Target, TonB from Enterobacterales: MKIPLLLIASLLLSACASSPPDAANIPKQIKRVRPSYPYYALSHHIEGYVRFAFDVDAEGKVSEMRILQSEPRGLFEPYVIAAVSQWRYEKHKPVKDLQMTIRFRLQQDADPAKSTMIF

Starting minibinder, 87 residues: SLDDLMYGLMGFVTEEFQQGKLSLSLDDFAKLVEKFHQVKKSARENGYDAELVEAFFDSLPKDGPEEYVEYVKAKREEFRRLDAEEQ

Co-folded model of the target and the binder:
Amino acid sequence: MKIPLLLIASLLLSACASSPPDAANIPKQIKRVRPSYPYYALSHHIEGYVRFAFDVDAEGKVSEMRILQSEPRGLFEPYVIAAVSQWRYEKHKPVKDLQMTIRFRLQQDADPAKSTMIF
Amino acid sequence: SLDDLMYGLMGFVTEEFQQGKLSLSLDDFAKLVEKFHQVKKSARENGYDAELVEAFFDSLPKDGPEEYVEYVKAKREEFRRLDAEEQ
């Protein structure tokens, strides 16, 4: 009863606790800048998105970015990169490979309750 | 058109930057995009300002793969030709 269950649970907990990732090291975002909507896309009624990864250094700056997927290609990426480069995070919690998708939607189609990332 | 040329150029430079082919920091690239955006902002009111566009070209990295250098040179010449035709 006590001995078999305690031994199994103790061994599993010890193995699981040996080197877990520490979610407390995810930095809080201090400053967020929204990408500008490209004028070309506005005038041609083009919507799209950019999915990307980025790293935050110990100074809370975005140190690297990698575009993972975009549609259409070549139009929104520069504006996303420019905006994300100005983001700031909590210092002393460096992290790699945070992921995000920024969507570019025309305002008449947006639902304000659902559109925290729509630009 | 001039719009197609300018956005094609920015997309190409962005792709070369993402592939690590250009000696640009993230901050320098962001400044380049800001310059591009201001060129477009001005162009919406009065057409492309040749002086602003030339300054944008001057801000692009001068060094890089041969493909990049030749592409930028060709697009600068194409801009000048198309701009002259927009009388």
């Amino acid at each position: 009863m006590k001995i078999p269950l305690l031994l199994i649970a103790s061994l599993l907990l010890s193995a699981c606790a040996s080197s877990p990732p520490d979610a407390a090291n995810i930095p809080k975002q201090i400053k967020r800048v929204r990408p500008s909507y490209p004028y070309y896309a506005l005038s041609h009624h083009i919507e799209g998105y950019v999915r990307f990864a980025f790293d935050v250094d110990a100074e809370g700056k975005v140190s690297e970015m990698r575009i993972l997927q975009s549609e259409p290609r070549g139009l929104f990426e520069p504006y996303v990169i420019a905006a994300v480069s100005q983001w700031r995070y909590e210092k002393h919690k460096p992290v790699k490979d945070l992921q995000m998708t920024i969507r570019f939607r025309l305002q008449q189609d947006a639902d304000p309750a659902k559109s925290t990332m729509i630009f | 058109s001039l719009d197609d040329l300018m956005y094609g150029l920015m997309g190409f430079v962005t792709e070369e930057f993402q592939q690590g082919k250009l000696s640009l920091s993230l901050d320098d690239f962001a400044k380049l995009v800001e310059k591009f955006h201001q060129v477009k902002k001005s162009a919406r009111e009065n057409g492309y300002d040749a002086e602003l566009v030339e300054a944008f070209f001057d801000s692009l990295p001068k060094d890089g793969p041969e493909e990049y250098v030749e592409y930028v040179k060709a697009k600068r010449e194409e801009f000048r030709r198309l701009d002259a035709e927009e009388q």

The site centred on a TonB helix bearing P78, Y79, I81, A82 and S85. Y39, Y40 and L75 lay toward one end, and V62, M65 and I67 toward the other. The binder covered it with helix 1 (contacts from D3 to Q18) and helix 2 (L26 to R44). All structures and binding effects here came from prediction, and none from laboratory measurement. Each mutant was built on and compared with the working design, the best so far.

The first mutant combined Y7F and A30V. Binder Y7 had hydrogen-bonded to the backbone of TonB Y39 and Y40 and leaned on Y40 and L75, while A30 sat against TonB A82. Predicted affinity was far lower, and the complex could not be modelled reliably. Phenylalanine lacks the bonding hydroxyl and valine needs more room than alanine, so either could have been responsible.

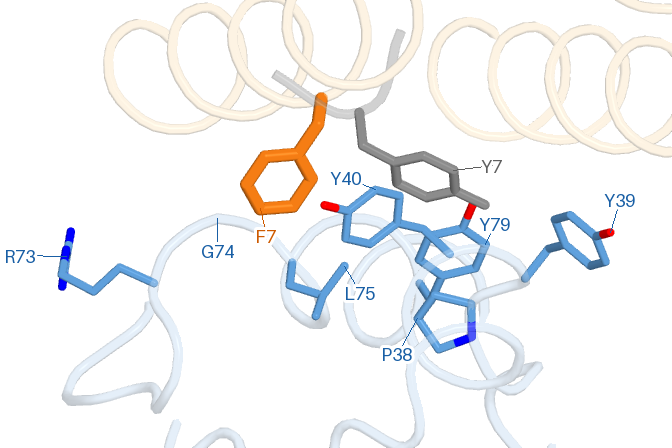
Y7F near TonB Y39, Y40 and L75, with the old side chain gray, the new one orange and target residues blue. Throughout, dashed lines are the polar contacts of just the one model drawn; only those that persist from model to model count as bonds in the text.

D3S, Y7L and G11L came next, all in helix 1. D3 and Y7 had both rested on TonB Y40, and G11 had grazed G74. The mutant came out far behind in the prediction, with its placement uncertain. Leucine could not supply tyrosine's hydrogen bonds, and a side chain at 11 may have crowded the target.

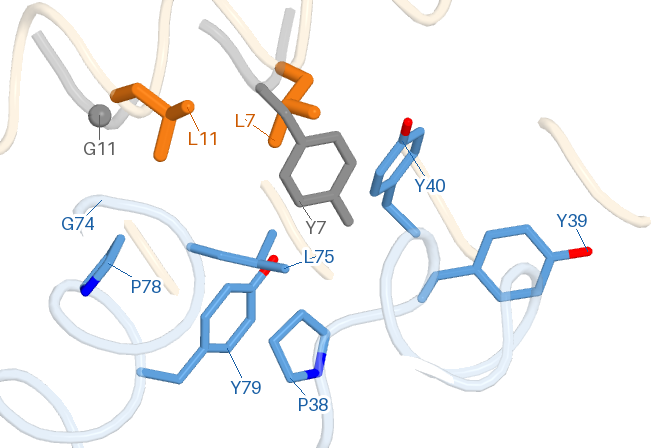
Y7L and G11L near TonB Y39, Y40, G74 and L75.

Mutant 3 carried Q18M, Q19E and Q38K. Of the old residues, only Q18 had steadily touched TonB, at I67 and I81. The mutant outperformed the start in silico and became the working design, with all three edits kept. M18 retained those contacts and added M65 and R66, while E19 and K38 made no lasting contact. A flexible, nonpolar methionine plausibly suited this largely hydrophobic patch better than an amide, though it was not tested alone.

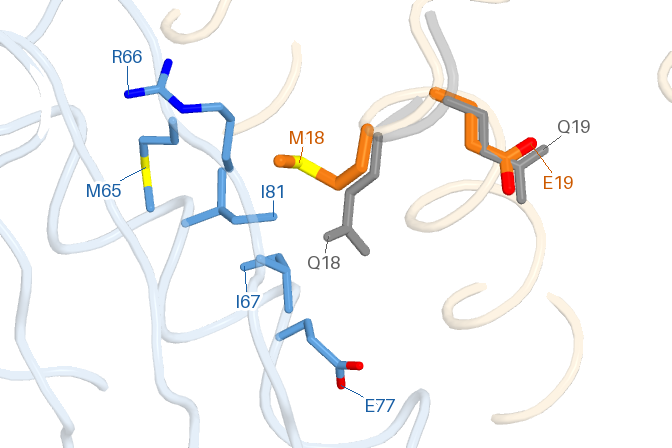
Q18M and Q19E, with TonB M65, R66, I67 and I81.

E15W, A30Y and H37M replaced a salt bridge partner of TonB R73, the alanine against A82, and a histidine that stacked against and hydrogen-bonded to Y79. The combination was expected to reduce affinity sharply, and no dependable binding mode emerged. Lost polar pairings and a large ring at the close approach to A82 were both possible causes.

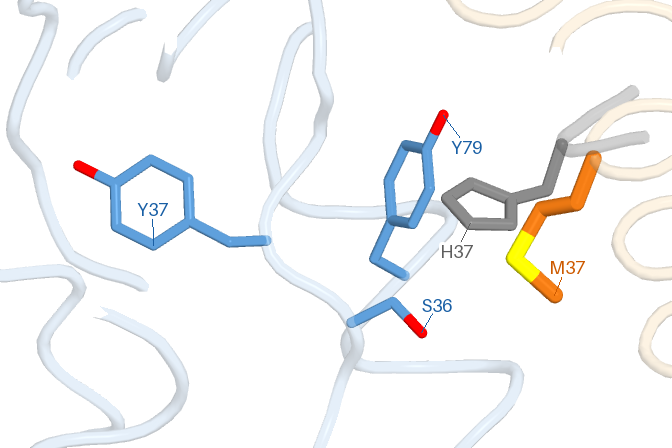
H37M near TonB S36, Y37 and Y79.

Y7M and V33L altered the tyrosine bonded to the backbone of TonB Y40 and the valine seated on P78 and A82. This pair underperformed badly in silico, leaving the interface unresolved. Methionine could not replace the hydroxyl, and leucine may have been too long for the space at 33.

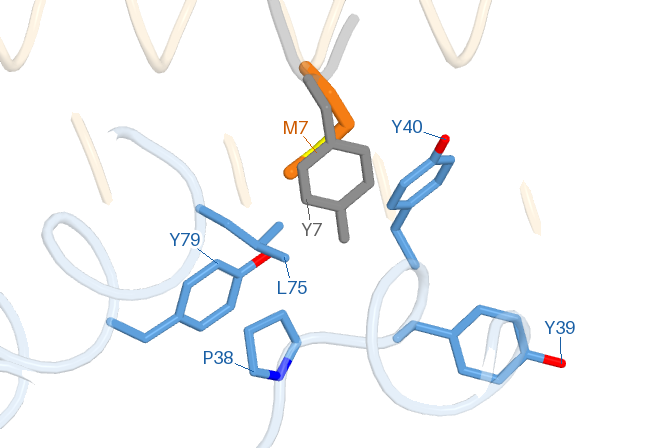
Y7M near TonB Y39, Y40 and L75.

Mutant 6 paired V33Y with R44N. V33 had met TonB P78 and A82, and R44 had lain along Y39. Predicted affinity fell steeply, with no trustworthy arrangement of the chains. Tyrosine probably overfilled valine's place, and asparagine offered less surface to the Y39 ring.

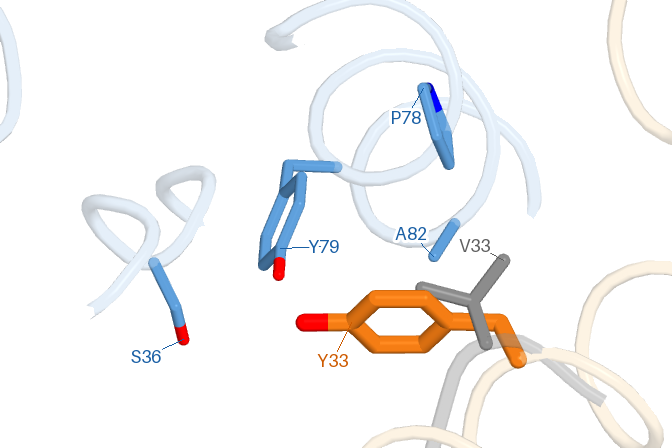
V33Y near TonB P78, Y79 and A82.

M18W, L26S and F36M were tried together. M18 had spanned TonB M65, R66, I67 and I81; L26 had nestled against V62, M65 and S85; F36 had only brushed Y79. The prediction put this mutant far behind and could not place it securely. Serine likely left the hydrophobic patch uncovered, while rigid tryptophan may not have fitted where methionine did.

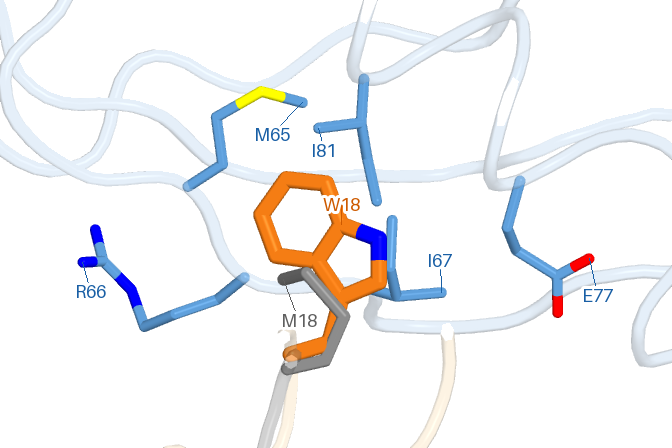
M18W near TonB M65, I67 and I81, with the mutant laid onto the earlier design's pose.

T14F and L26M changed the threonine over TonB E77 and P78 and the leucine by V62, M65 and S85. A large loss of affinity was predicted, and the docking was uncertain. Phenylalanine may have been too bulky over P78, or methionine a poor substitute for leucine's branched shape.

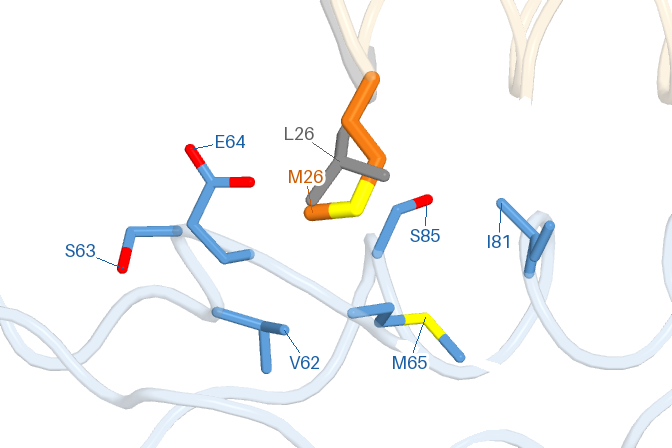
L26M near TonB V62, M65 and S85.

Mutant 9, L26T with A30V, edited that same leucine and the alanine facing TonB A82. It fell far short of the working design in silico and had no convincing bound structure. Threonine shortened the reach toward V62 and M65, and valine may have pushed the helices apart.

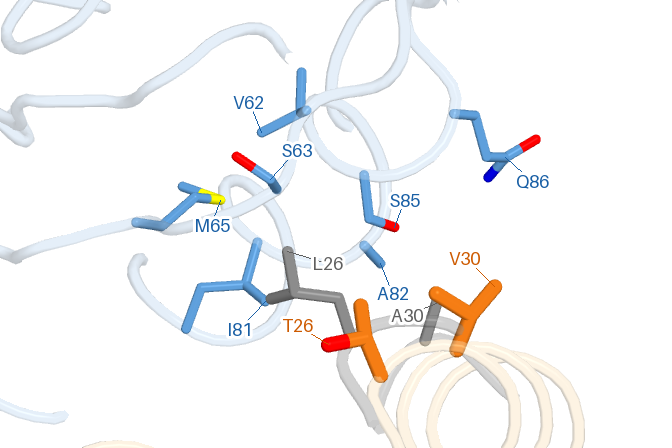
L26T and A30V near TonB V62, M65, A82 and S85.

E15D and A30W shortened the acid paired with TonB R73 and enlarged the residue against A82. Predicted affinity was much lower, and the binder's position was unreliable. Aspartate kept the charge, making tryptophan's bulk the more obvious suspect, although the two were not separated.

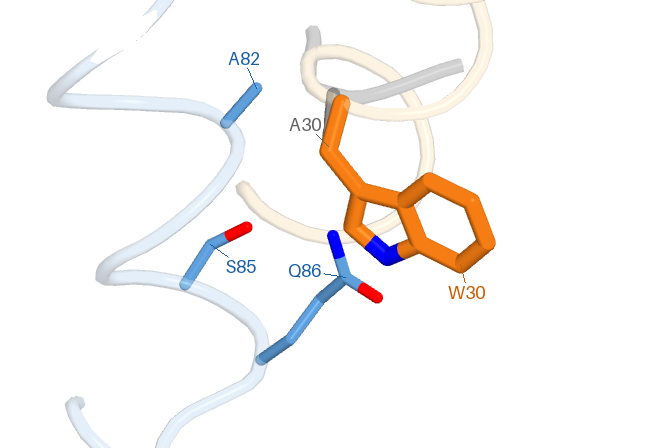
A30W near TonB A82, S85 and Q86.

L26Q, A30Q and F36R put polar groups where the binder had touched TonB V62, M65, S85 and A82 and skimmed Y79. These edits were expected to reduce affinity greatly, and gave no credible complex. Burying amides or a charge without partners is costly, which may explain the loss.

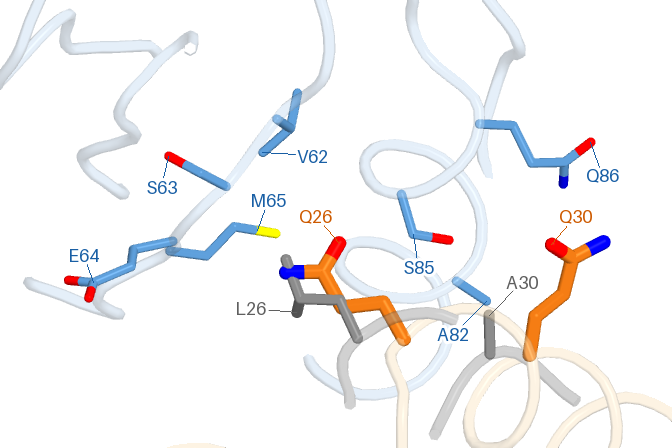
L26Q and A30Q near TonB V62, M65, A82 and S85.

Mutant 12 brought D3E, F17D and F29Q. D3 had touched TonB Y40, F17 had just reached I81, and F29 had covered P78 and I81. It came out far behind in the prediction, without a well-defined interface. Trading both aromatic rings for polar groups probably weakened the hydrophobic contact, and perhaps the binder's own core.

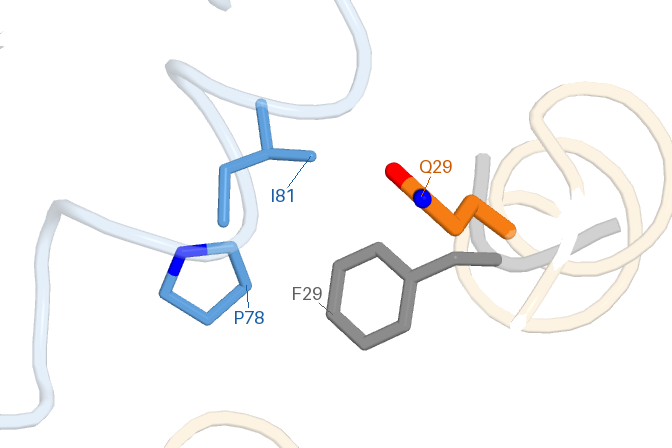
F29Q near TonB P78 and I81, with the mutant laid onto the earlier design's pose.

F17M, L26M and R44Q affected the slight contact with TonB I81, the leucine at V62, M65 and S85, and the arginine on Y39. The mutant underperformed by a wide margin in silico and could not be positioned with confidence. L26M had now appeared in two large losses, raising suspicion without establishing a cause.

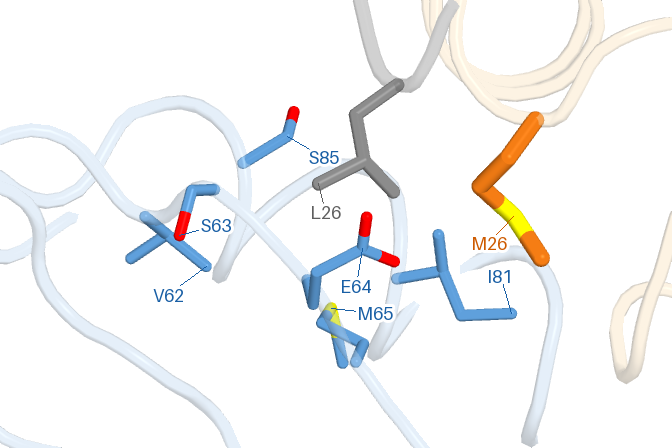
L26M near TonB V62, M65 and S85, with the mutant laid onto the earlier design's pose.

M18Q restored the original glutamine where methionine had spanned TonB M65, R66, I67 and I81, and R44D replaced the arginine on Y39. Predicted affinity dropped far below that of the working design. Q18 reached only I67 and I81, and D44 scarcely met Y39. Thinner packing at both ends of the site was the likely reason.

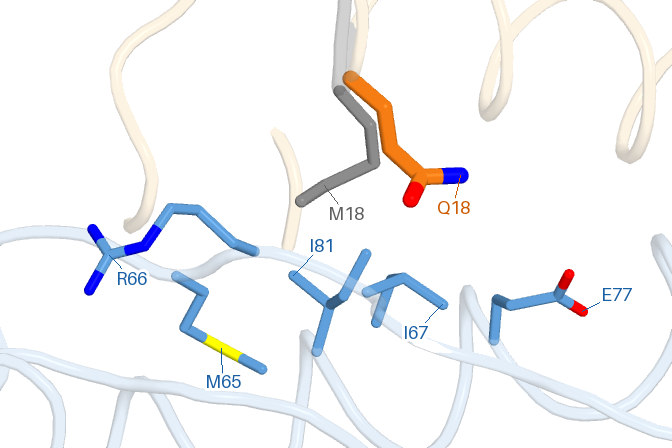
M18Q near TonB M65, R66, I67 and I81.

E15A and V33L changed the partner of TonB R73 and the valine on P78 and A82. The prediction left this pair far behind. A15 made no stable contact. L33 still touched P78 and A82, but other binder contacts disappeared: Y7 with L75, F29 with P78, and A30 with A82. Leucine may have propped the interface open, though the missing salt bridge could also have contributed.

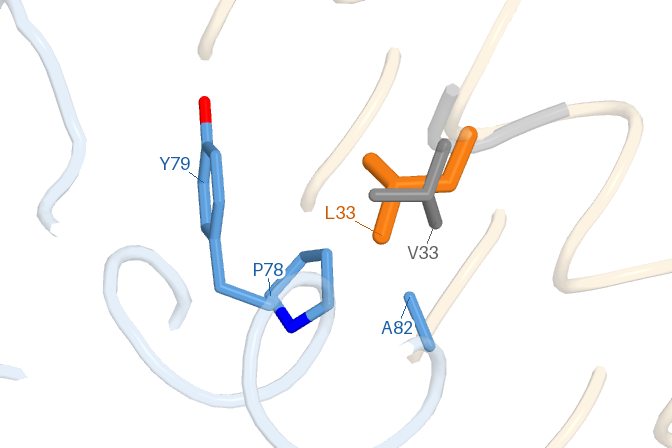
V33L near TonB P78, Y79 and A82.

Mutant 16 combined H37L and R44W, where histidine had hydrogen-bonded to TonB Y79 and arginine had rested on Y39. A steep reduction in affinity was expected. L37 and W44 still lay against their respective tyrosines, but the hydrogen bond was gone. That loss offered the simplest explanation, although tryptophan's own effect remained unknown.

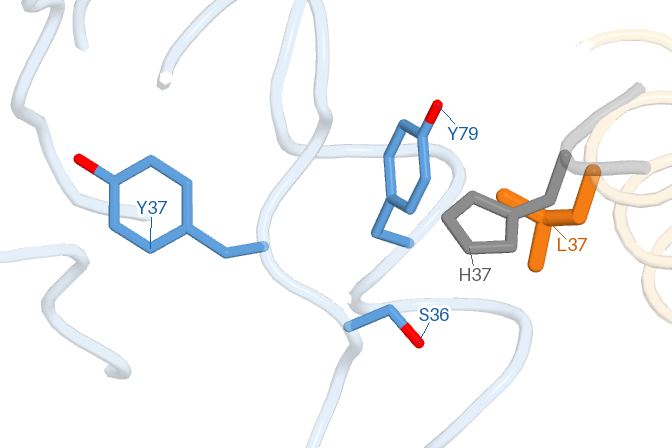
H37L near TonB S36, Y37 and Y79.

K40Q and R44F followed. K40 had made no steady contact with TonB, and R44 had lain on Y39. Predicted affinity was higher, and both edits entered the working design. F44 sat against Y39, Q40 lightly touched Y39 and Y79, and binder H37 gained a contact with TonB S36. Ring-to-ring packing beside an intact H37 hydrogen bond may have helped, but neither edit could be credited alone.

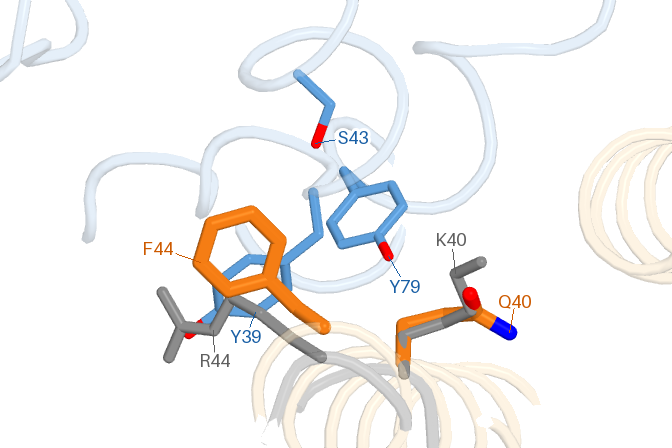
R44F and K40Q near TonB Y39, S43 and Y79.

That mutant was the overall best, carrying Q18M, Q19E, Q38K, K40Q and R44F. It came out far ahead of the start in the prediction, with a confidently modelled interface.

Final sequence: SLDDLMYGLMGFVTEEFMEGKLSLSLDDFAKLVEKFHKVQKSAFENGYDAELVEAFFDSLPKDGPEEYVEYVKAKREEFRRLDAEEQ

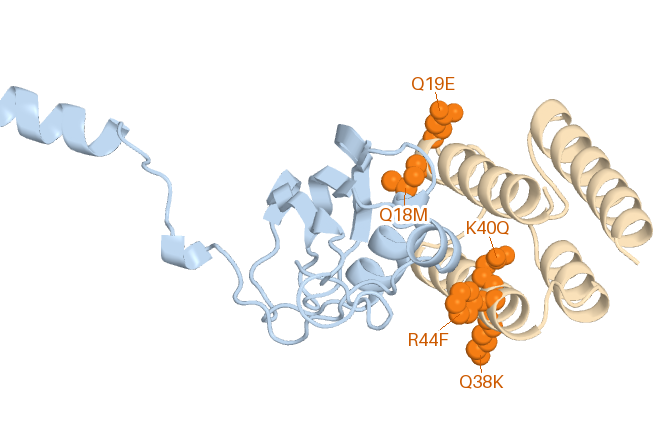
The final complex, with TonB pale blue, the binder pale orange and side chains that differ from the start as orange spheres.

The predictions favored a snug, nonpolar centre against the TonB helix: binder M10 and T14 at P78, F29 across P78 and I81, and compact A30 and V33 against A82. At one end they favored L26 at V62 and M65, with flexible M18 reaching M65, I67 and I81. At the other they favored Y7 hydrogen-bonded to the backbone of Y39 and Y40, H37 hydrogen-bonded to Y79, and F44 alongside K41 on Y39. The starting salt bridges, binder E15 to TonB R73 and D27 to K61, were not among the final contacts, so their importance was less clear.

Changes to avoid, by the same predictions, were extra bulk at 14, 30 or 33, polar residues at 17, 26 or 29, short polar residues at 44, and loss of hydrogen bonding at 7 or 37. Every mutant carried several edits, so these preferences were inferred from combinations.